Designing a nanobody against a ParE-like toxin domain

The target is a bacterial ParE-like toxin domain-containing protein.

Target sequence: MISHTTDRFRKALKELPDHIQHQAKVAFELWKKNPYHPSLRFKQIHSSKPIYSVRIGRGYRAIGVQEDEVMIWFWIGSHADYDKLITQI

Starting nanobody, numbered sequentially along the chain: QVQLQESGGGLVQAGGSLRLSCAASGSYLFLSTMDWDRQAPGKQRELVATIDIIGYTNYADSVKGRFTISRDNAKNTVYLQMNSLKPEDTAVYYCNAQDAVSLREDYKYWGQGTQVTVSS

The two are predicted to dock like this:
Amino acid sequence: MISHTTDRFRKALKELPDHIQHQAKVAFELWKKNPYHPSLRFKQIHSSKPIYSVRIGRGYRAIGVQEDEVMIWFWIGSHADYDKLITQI
Amino acid sequence: QVQLQESGGGLVQAGGSLRLSCAASGSYLFLSTMDWDRQAPGKQRELVATIDIIGYTNYADSVKGRFTISRDNAKNTVYLQMNSLKPEDTAVYYCNAQDAVSLREDYKYWGQGTQVTVSS
Repeated sequence: MISHTTDRFRKALKELPDHIQHQAKVAFELWKKNPYHPSLRFKQIHSSKPIYSVRIGRGYRAIGVQEDEVMIWFWIGSHADYDKLITQI
Repeated sequence: QVQLQESGGGLVQAGGSLRLSCAASGSYLFLSTMDWDRQAPGKQRELVATIDIIGYTNYADSVKGRFTISRDNAKNTVYLQMNSLKPEDTAVYYCNAQDAVSLREDYKYWGQGTQVTVSS
């Protein structure tokens, strides 16, 4: 499965602390090798649509949508903001 | 194929209320930041209200306390409740969104607009 990021994702990532940016890079490299590695907490977060999340360090998550053979990462944020987001979808 | 269609505009007396709707079609628009903008004759388009994907809202100072943006993700629709309308609120109101999952850089989709006219 191929991984892409949106411009909005990249802008949001750049606004996070440098260590979180590094942890995101490590998480995505791990996801490419083994998306079901336990540390990633990779899971579908919408009941019917192919929307997924992964853990980034202890306090952050990223969200992507799968279209065909491509994962498009479009959101990254704190776990608190993630909790609010999942109640909206 | 993202499409946005505004409705609910019209003529109203000052002090009155209108509710604008923006019906959206597209696979993942419910994940997008959605905005209402307006443009009065001879003026530049201005941001009126925004609602992000986690539900946070923001408003132009000129409409704070009078206008409320909301969304119904089940209907894929965004609303602008406009209360205590003033003649200076007269404008064409546009909804717009960036498709959350688009790989295109910062591209926004715009509706056709709906006219709001506030008479004194």

Nothing here was measured in an experiment: all structures and effects on binding are a model's predictions.

Trial 1. What happens when the binder's CDR3 takes Gln98 to Ser and Val101 to Ile? Result: Predicted binding is about the same, so the starting design stays. Ser98 adds a hydrogen bond to target Arg8, and Ile101 rests on the same target strand residues as valine did, Val65 and Phe74. An extra hydrogen bond need not bring a net gain.

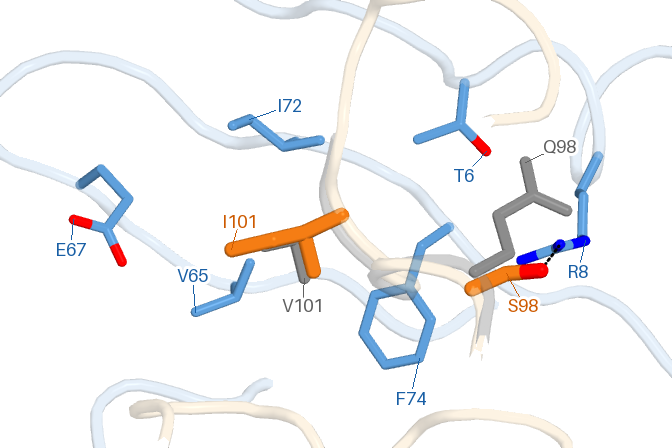
Val101 to Ile and Gln98 to Ser near target Arg8, Val65 and Phe74, with old side chains gray, new ones orange and target residues blue. Here and below, any dashes link polar atoms that lie close in one sampled model; a bond that most other predictions lack is treated as absent in the text.

Trial 2. How does Leu31 to Ser in CDR1 fare with Ala100 to Ile in CDR3? Result: The predicted effect is strongly negative, and no reliable complex emerges. Leu31 lay against target Phe74, while Ala100 only grazed target Thr6, Arg8 and Phe74. Lost hydrophobic cover or added bulk could be responsible.

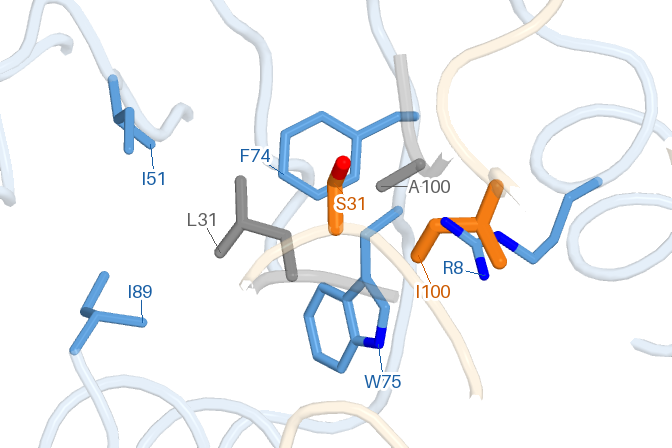
Ala100 to Ile and Leu31 to Ser, overlaid on the earlier pose, near target Arg8, Ile51 and Phe74.

Trial 3. What follows from Tyr28 to Val, Ile54 to His and Ala100 to Glu, one in each CDR? Result: The variant is predicted to bind far more weakly, and its placement is uncertain. Tyr28 had covered target Lys49, Ile51 and Val65, and Ile54 had met target Asp81 and Leu85. A short valine and a polar histidine may serve these partly hydrophobic patches poorly, though Glu100 could also contribute.

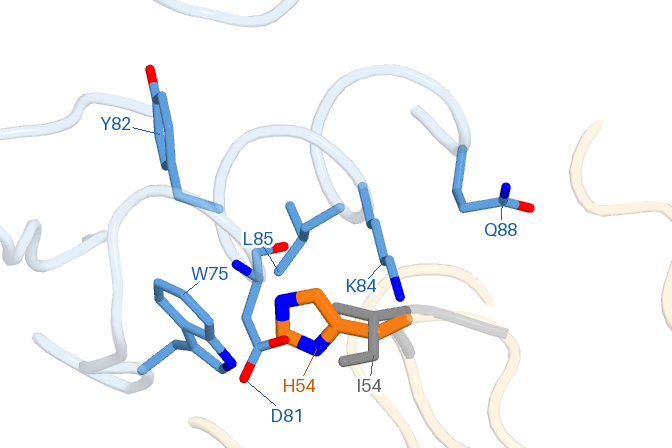
Ile54 to His, overlaid on the earlier pose, near target Asp81 and Leu85.

Trial 4. What does Asp52 to Asn in CDR2 do alongside Val101 to Ile and Glu105 to Ser in CDR3? Result: The variant is predicted to bind more tightly and becomes the best design so far. Ser105 still touches target Asp7 but removes the negative charge beside it, plausibly relieving repulsion. Ile101 reaches target Glu67 as well as Val65 and Phe74, while position 52 has no stable contact before or after.

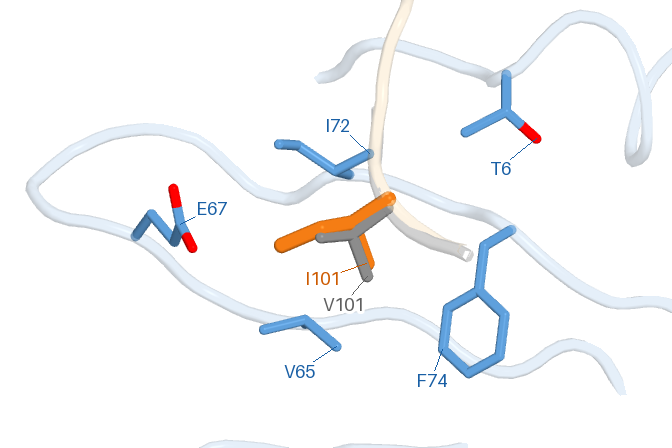
Val101 to Ile near target Val65, Glu67 and Phe74.

Trial 5. How does CDR3 respond to Ala100 to Gln and Leu103 to Arg? Result: The predicted effect is negative. Gln100 remains marginal to the interface, and Arg103 keeps target His4 but loses Thr6. Binder Tyr28 and Leu31 also leave target Val65 and Ile51, respectively. This lost packing seems to outweigh a new backbone hydrogen bond between binder Ser105 and target Arg8.

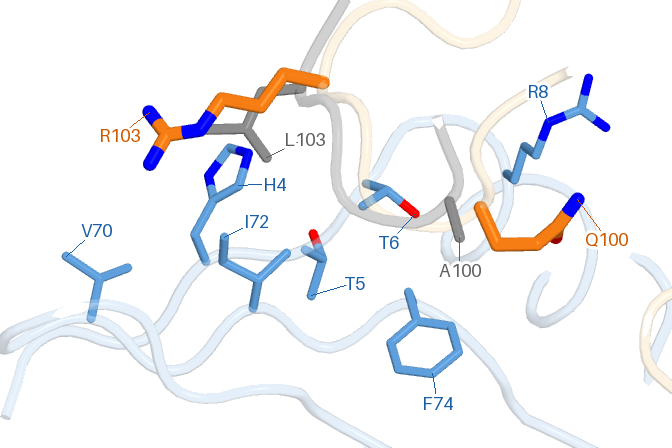
Leu103 to Arg and Ala100 to Gln near target His4, Thr6 and Arg8.

Trial 6. What comes of Ile53 to Arg in CDR2 with Ala100 to Leu and Ser105 to Ala? Result: Much weaker binding is predicted, with no dependable pose. Ile53 had leaned on target Leu85, an unpromising partner for a charged arginine. Bulk at position 100, or the lost hydroxyl beside target Asp7, may matter too.

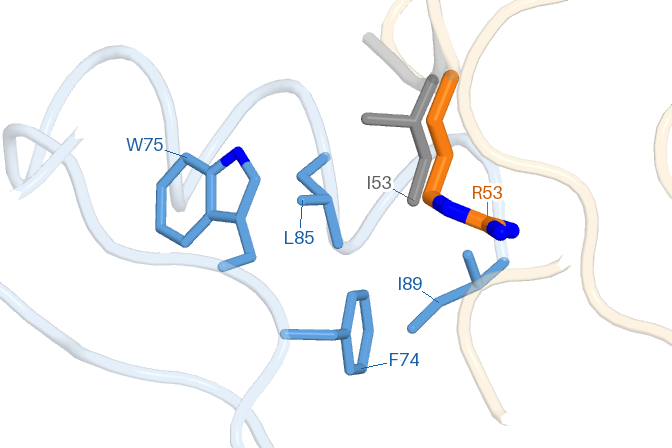
Ile53 to Arg, overlaid on the earlier pose, near target Trp75 and Leu85.

Trial 7. What is the effect of Leu29 to Ile in CDR1 and Asp99 to Ser in CDR3? Result: The predicted effect is positive, and both mutations are carried forward. Neither position holds a steady target contact, before or after. Elsewhere, binder Ile54 gains target Trp75 and binder Tyr56 settles against target Asp81, while binder Leu31 and Leu103 lose target Ile51 and His4. The loops may shift, but the contacts do not clearly explain the gain.

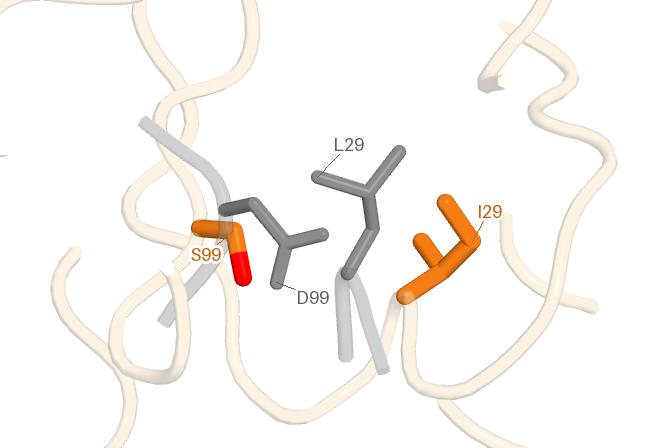
Asp99 to Ser and Leu29 to Ile, with no target residue close enough to draw.

Trial 8. What if Tyr28 to Ile accompanies Ala100 to Leu? Result: This pair is predicted to bind far more weakly, and the binder cannot be placed with confidence. Isoleucine may fail to span target Lys49, Ile51 and Val65 as the ring did, or leucine may fit badly where alanine skimmed target Thr6 and Phe74.

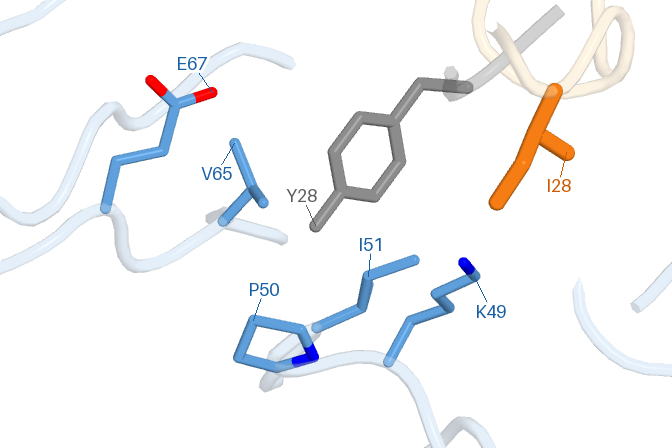
Tyr28 to Ile near target Lys49, Ile51 and Val65.

Trial 9. How do Ala100 to Pro, Ile101 to Val and Arg104 to Tyr act together in CDR3? Result: The predicted effect is strongly negative. Pro100 now meets target Phe74, but Val101 loses it, keeping only target Val65. Position 104 stays unengaged. Binder Leu103 trades target Thr6 for His4, and binder Ile54 loses target Trp75. Proline's constrained backbone may reshape the loop.

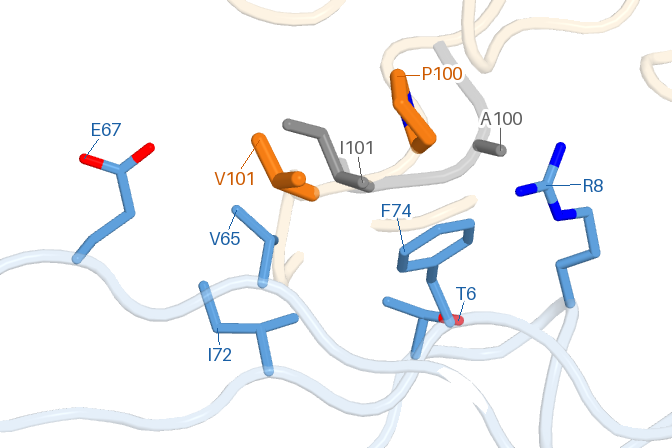
Ile101 to Val and Ala100 to Pro near target Val65 and Phe74.

Trial 10. What happens with Gln98 to Asn and Ile101 to Ala? Result: The model predicts much weaker binding. In the best design so far, Gln98 both lies against target Arg8 and hydrogen-bonds to it; Asn98 keeps only the bond. Ala101 retains target Phe74 but not Val65, and binder Tyr28 loses target Ile51 and Val65. Despite some new contacts elsewhere, the hydrophobic strand surface appears less well covered.

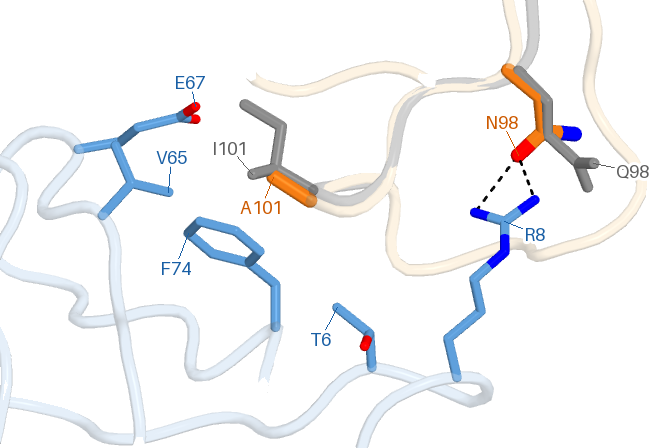
Ile101 to Ala and Gln98 to Asn near target Arg8, Val65 and Phe74.

Trial 11. How does Tyr56 to Lys in CDR2 combine with Leu103 to Tyr? Result: The variant is predicted to bind far more weakly. Tyr56 offered packing and hydrogen bonds to target Asp81 and Lys84. Lys56 holds neither residue, perhaps because it lacks the ring and its hydroxyl. Tyr103 touches target His4 instead of Thr6, and binder Ile54 loses target Trp75.

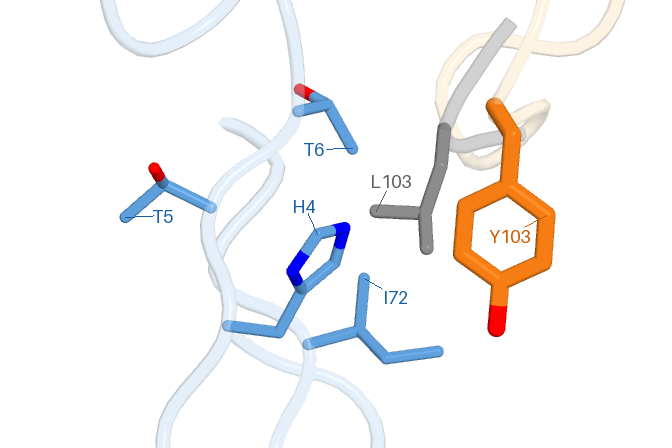
Leu103 to Tyr near target His4 and Thr6.

Trial 12. What do Phe30 to Gln in CDR1 and Ile54 to Leu in CDR2 produce? Result: The predicted effect is negative. Phe30 nestled among target His46, Lys49, Ile51 and Ile89, and Gln30 replaces this with a hydrogen bond to Lys49, probably a poor exchange. Leu54 keeps target Asp81, Lys84 and Leu85 but misses Trp75.

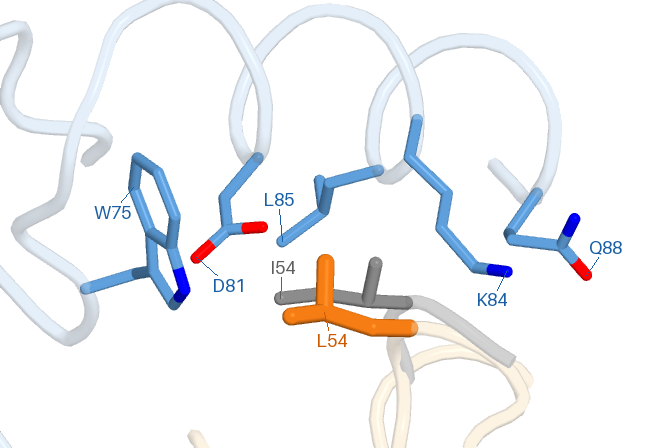
Ile54 to Leu near target Trp75, Asp81 and Leu85.

Trial 13. What about Ile101 to Ser with Ser105 to Asp? Result: Predicted binding is far weaker, with no trustworthy pose. Serine is a small, polar substitute against target Val65 and Phe74. Asp105 restores a negative charge where Ser105 hydrogen-bonded to target Asp7, so both mutations plausibly hurt.

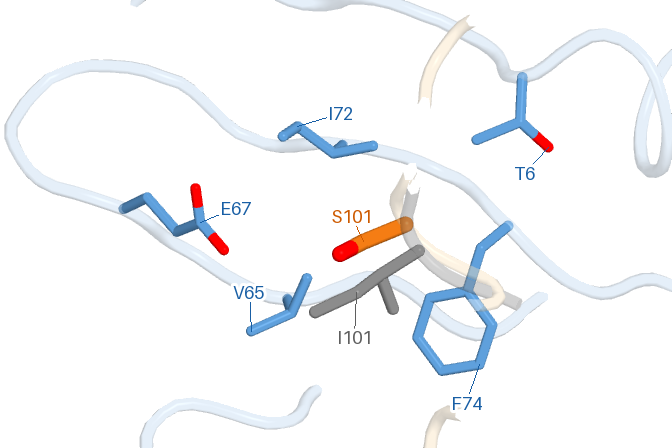
Ile101 to Ser near target Val65 and Phe74.

Trial 14. How do Gln98 to Asp and Leu103 to Glu affect binding? Result: The design is predicted to bind more weakly. Asp98 forms a salt bridge with target Arg8, and Glu103 another with target Arg10, but the earlier packing against target Arg8 and Thr6 disappears. The charge pairs may not repay that loss and the cost of shedding water.

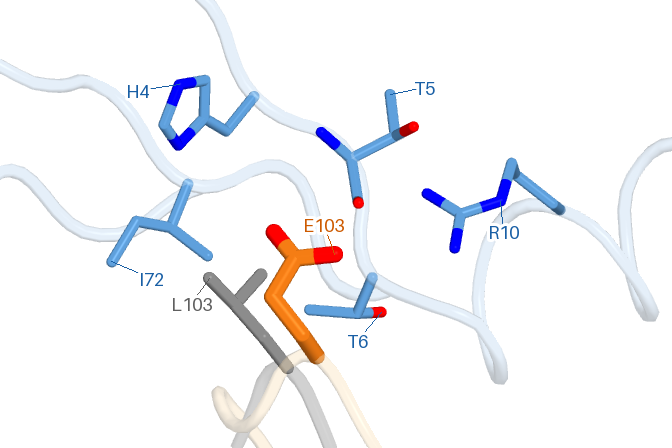
Leu103 to Glu near target Thr6 and Arg10.

Trial 15. What follows from Tyr28 to Phe and Ala100 to Asn? Result: The predicted effect is roughly neutral, and neither mutation is kept. Phe28 holds target Lys49 and Val65 but not Ile51, while Asn100 gains contact with target Arg8. This suggests that the ring at 28 matters more than its hydroxyl, and that position 100 can accept something larger than alanine.

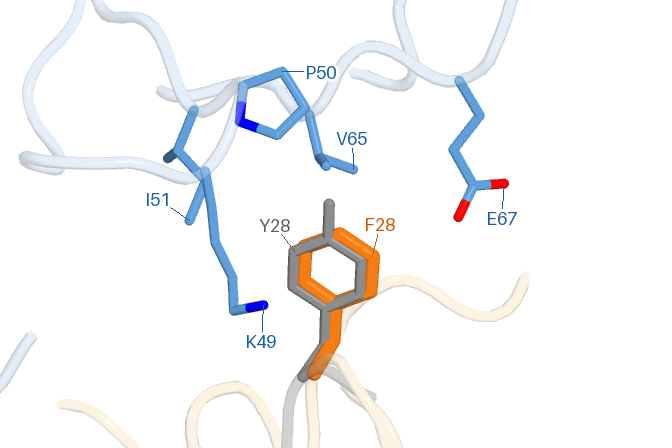
Tyr28 to Phe near target Lys49, Ile51 and Val65.

Trial 16. What does Ile53 to Lys do together with Leu103 to Phe? Result: The predicted effect is strongly negative, leaving the binding arrangement unresolved. As in trial 6, a charge replaces the hydrophobic partner of target Leu85. The ring at 103 could also be awkward where leucine met target Thr6.

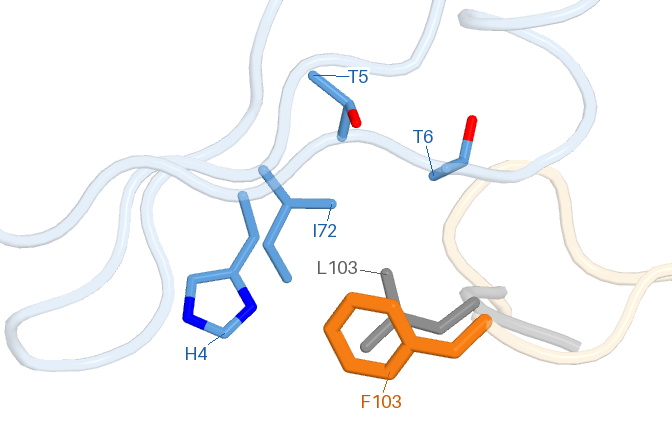
Leu103 to Phe near target His4 and Thr6.

Trial 17. How does the binder fare with Phe30 to Tyr and Ile101 to Thr? Result: It is predicted to bind much more weakly. Tyr30 keeps target His46, Ile51 and Ile89 but loses Lys49, Thr101 keeps target Val65 and Phe74, and binder Ile54 loses target Trp75. These modest changes hardly explain the size of the drop, though placing hydroxyls against hydrophobic surfaces may be costly.

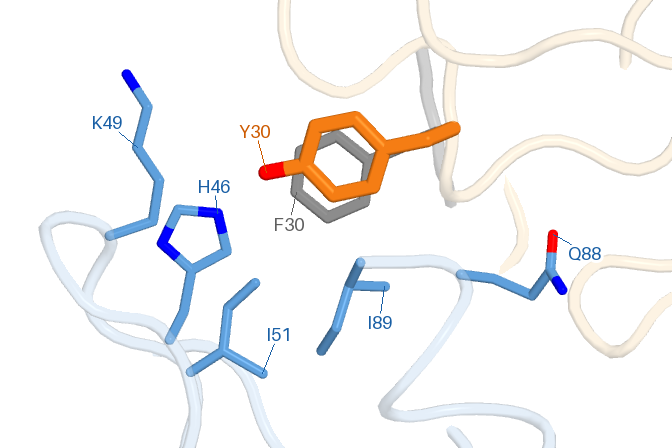
Phe30 to Tyr near target His46, Ile51 and Ile89.

Trial 18. What happens when Thr33 to Ile in CDR1 accompanies Ile54 to Leu? Result: Tighter binding is predicted, making this the best design so far. Ile33 lies against target Arg8, where threonine had no lasting contact; arginine offers a hydrocarbon stem as well as a charge. Leu54 keeps target Trp75, Asp81 and Leu85 but drops Lys84. The new contact may explain the gain, although neither mutation is tested alone.

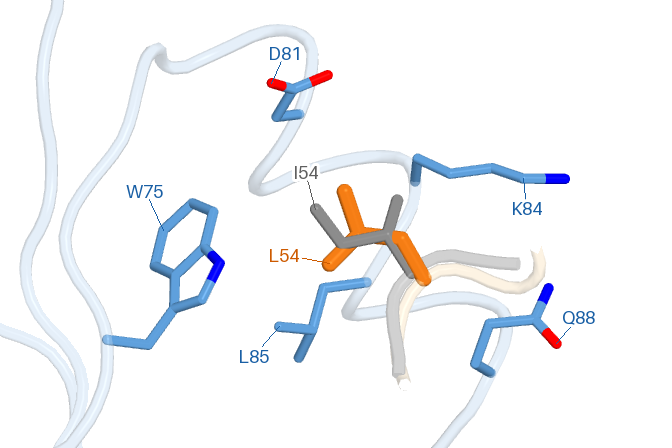
Ile54 to Leu near target Trp75, Lys84 and Leu85.

Trial 19. What comes of Phe30 to Tyr, Tyr56 to Thr and Leu103 to Met? Result: The predicted effect is strongly negative. The shorter Thr56 loses the hydrogen bond to target Asp81 and the contact with target Lys84, a likely cost. Tyr30 exchanges target His46 for Lys49. Met103 lies along target His4, Thr5 and Thr6, but lacks the backbone hydrogen bond that Leu103 makes to target Asp7 in the best design so far.

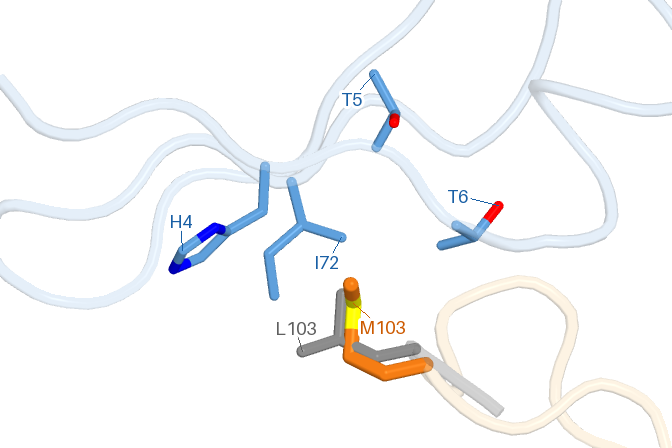
Leu103 to Met near target His4, Thr5 and Thr6.

The best design overall comes from trial 18 and is predicted to bind far more tightly than the start, with a confidently modelled interface. It carries Leu29 to Ile, Thr33 to Ile, Asp52 to Asn, Ile54 to Leu, Asp99 to Ser, Val101 to Ile and Glu105 to Ser.

Final sequence: QVQLQESGGGLVQAGGSLRLSCAASGSYIFLSIMDWDRQAPGKQRELVATINILGYTNYADSVKGRFTISRDNAKNTVYLQMNSLKPEDTAVYYCNAQSAISLRSDYKYWGQGTQVTVSS

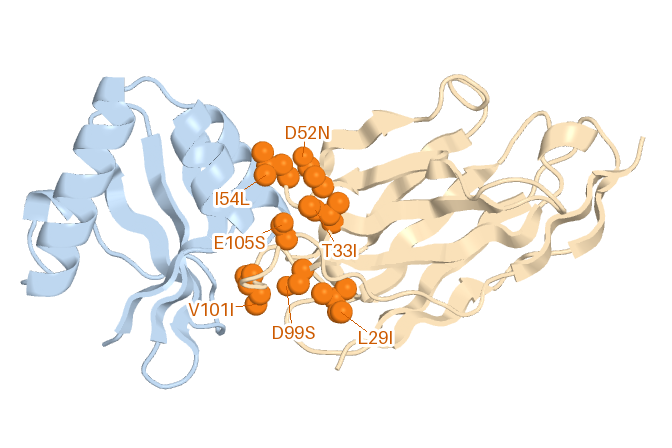
The whole final complex, with the target pale blue, the binder pale orange and side chains that differ from the start as orange spheres.

Because mutations always came in groups, each position's preference is an inference. The predictions favor hydrophobic cover of target Ile51, Val65, Phe74 and Ile89, supplied by an aromatic ring at binder position 28, phenylalanine at 30, leucine at 31 and isoleucine or valine at 101. Along the target helix bearing Asp81, Lys84 and Leu85, they favor aliphatic residues at binder positions 53 and 54 and tyrosine at 56, with framework Asn73 hydrogen-bonding to the backbone of target Gln88. Target Arg8 suits binder Ile33 and Gln98, and target Asp7 suits binder Leu103 and an uncharged serine at 105.

The predictions disfavor positive charge at binder position 53, negative charge at 105, polar replacements at 30 and 101, and most substitutions for Ala100, with asparagine the tolerated exception. They also weigh against giving up established packing for a new hydrogen bond or salt bridge.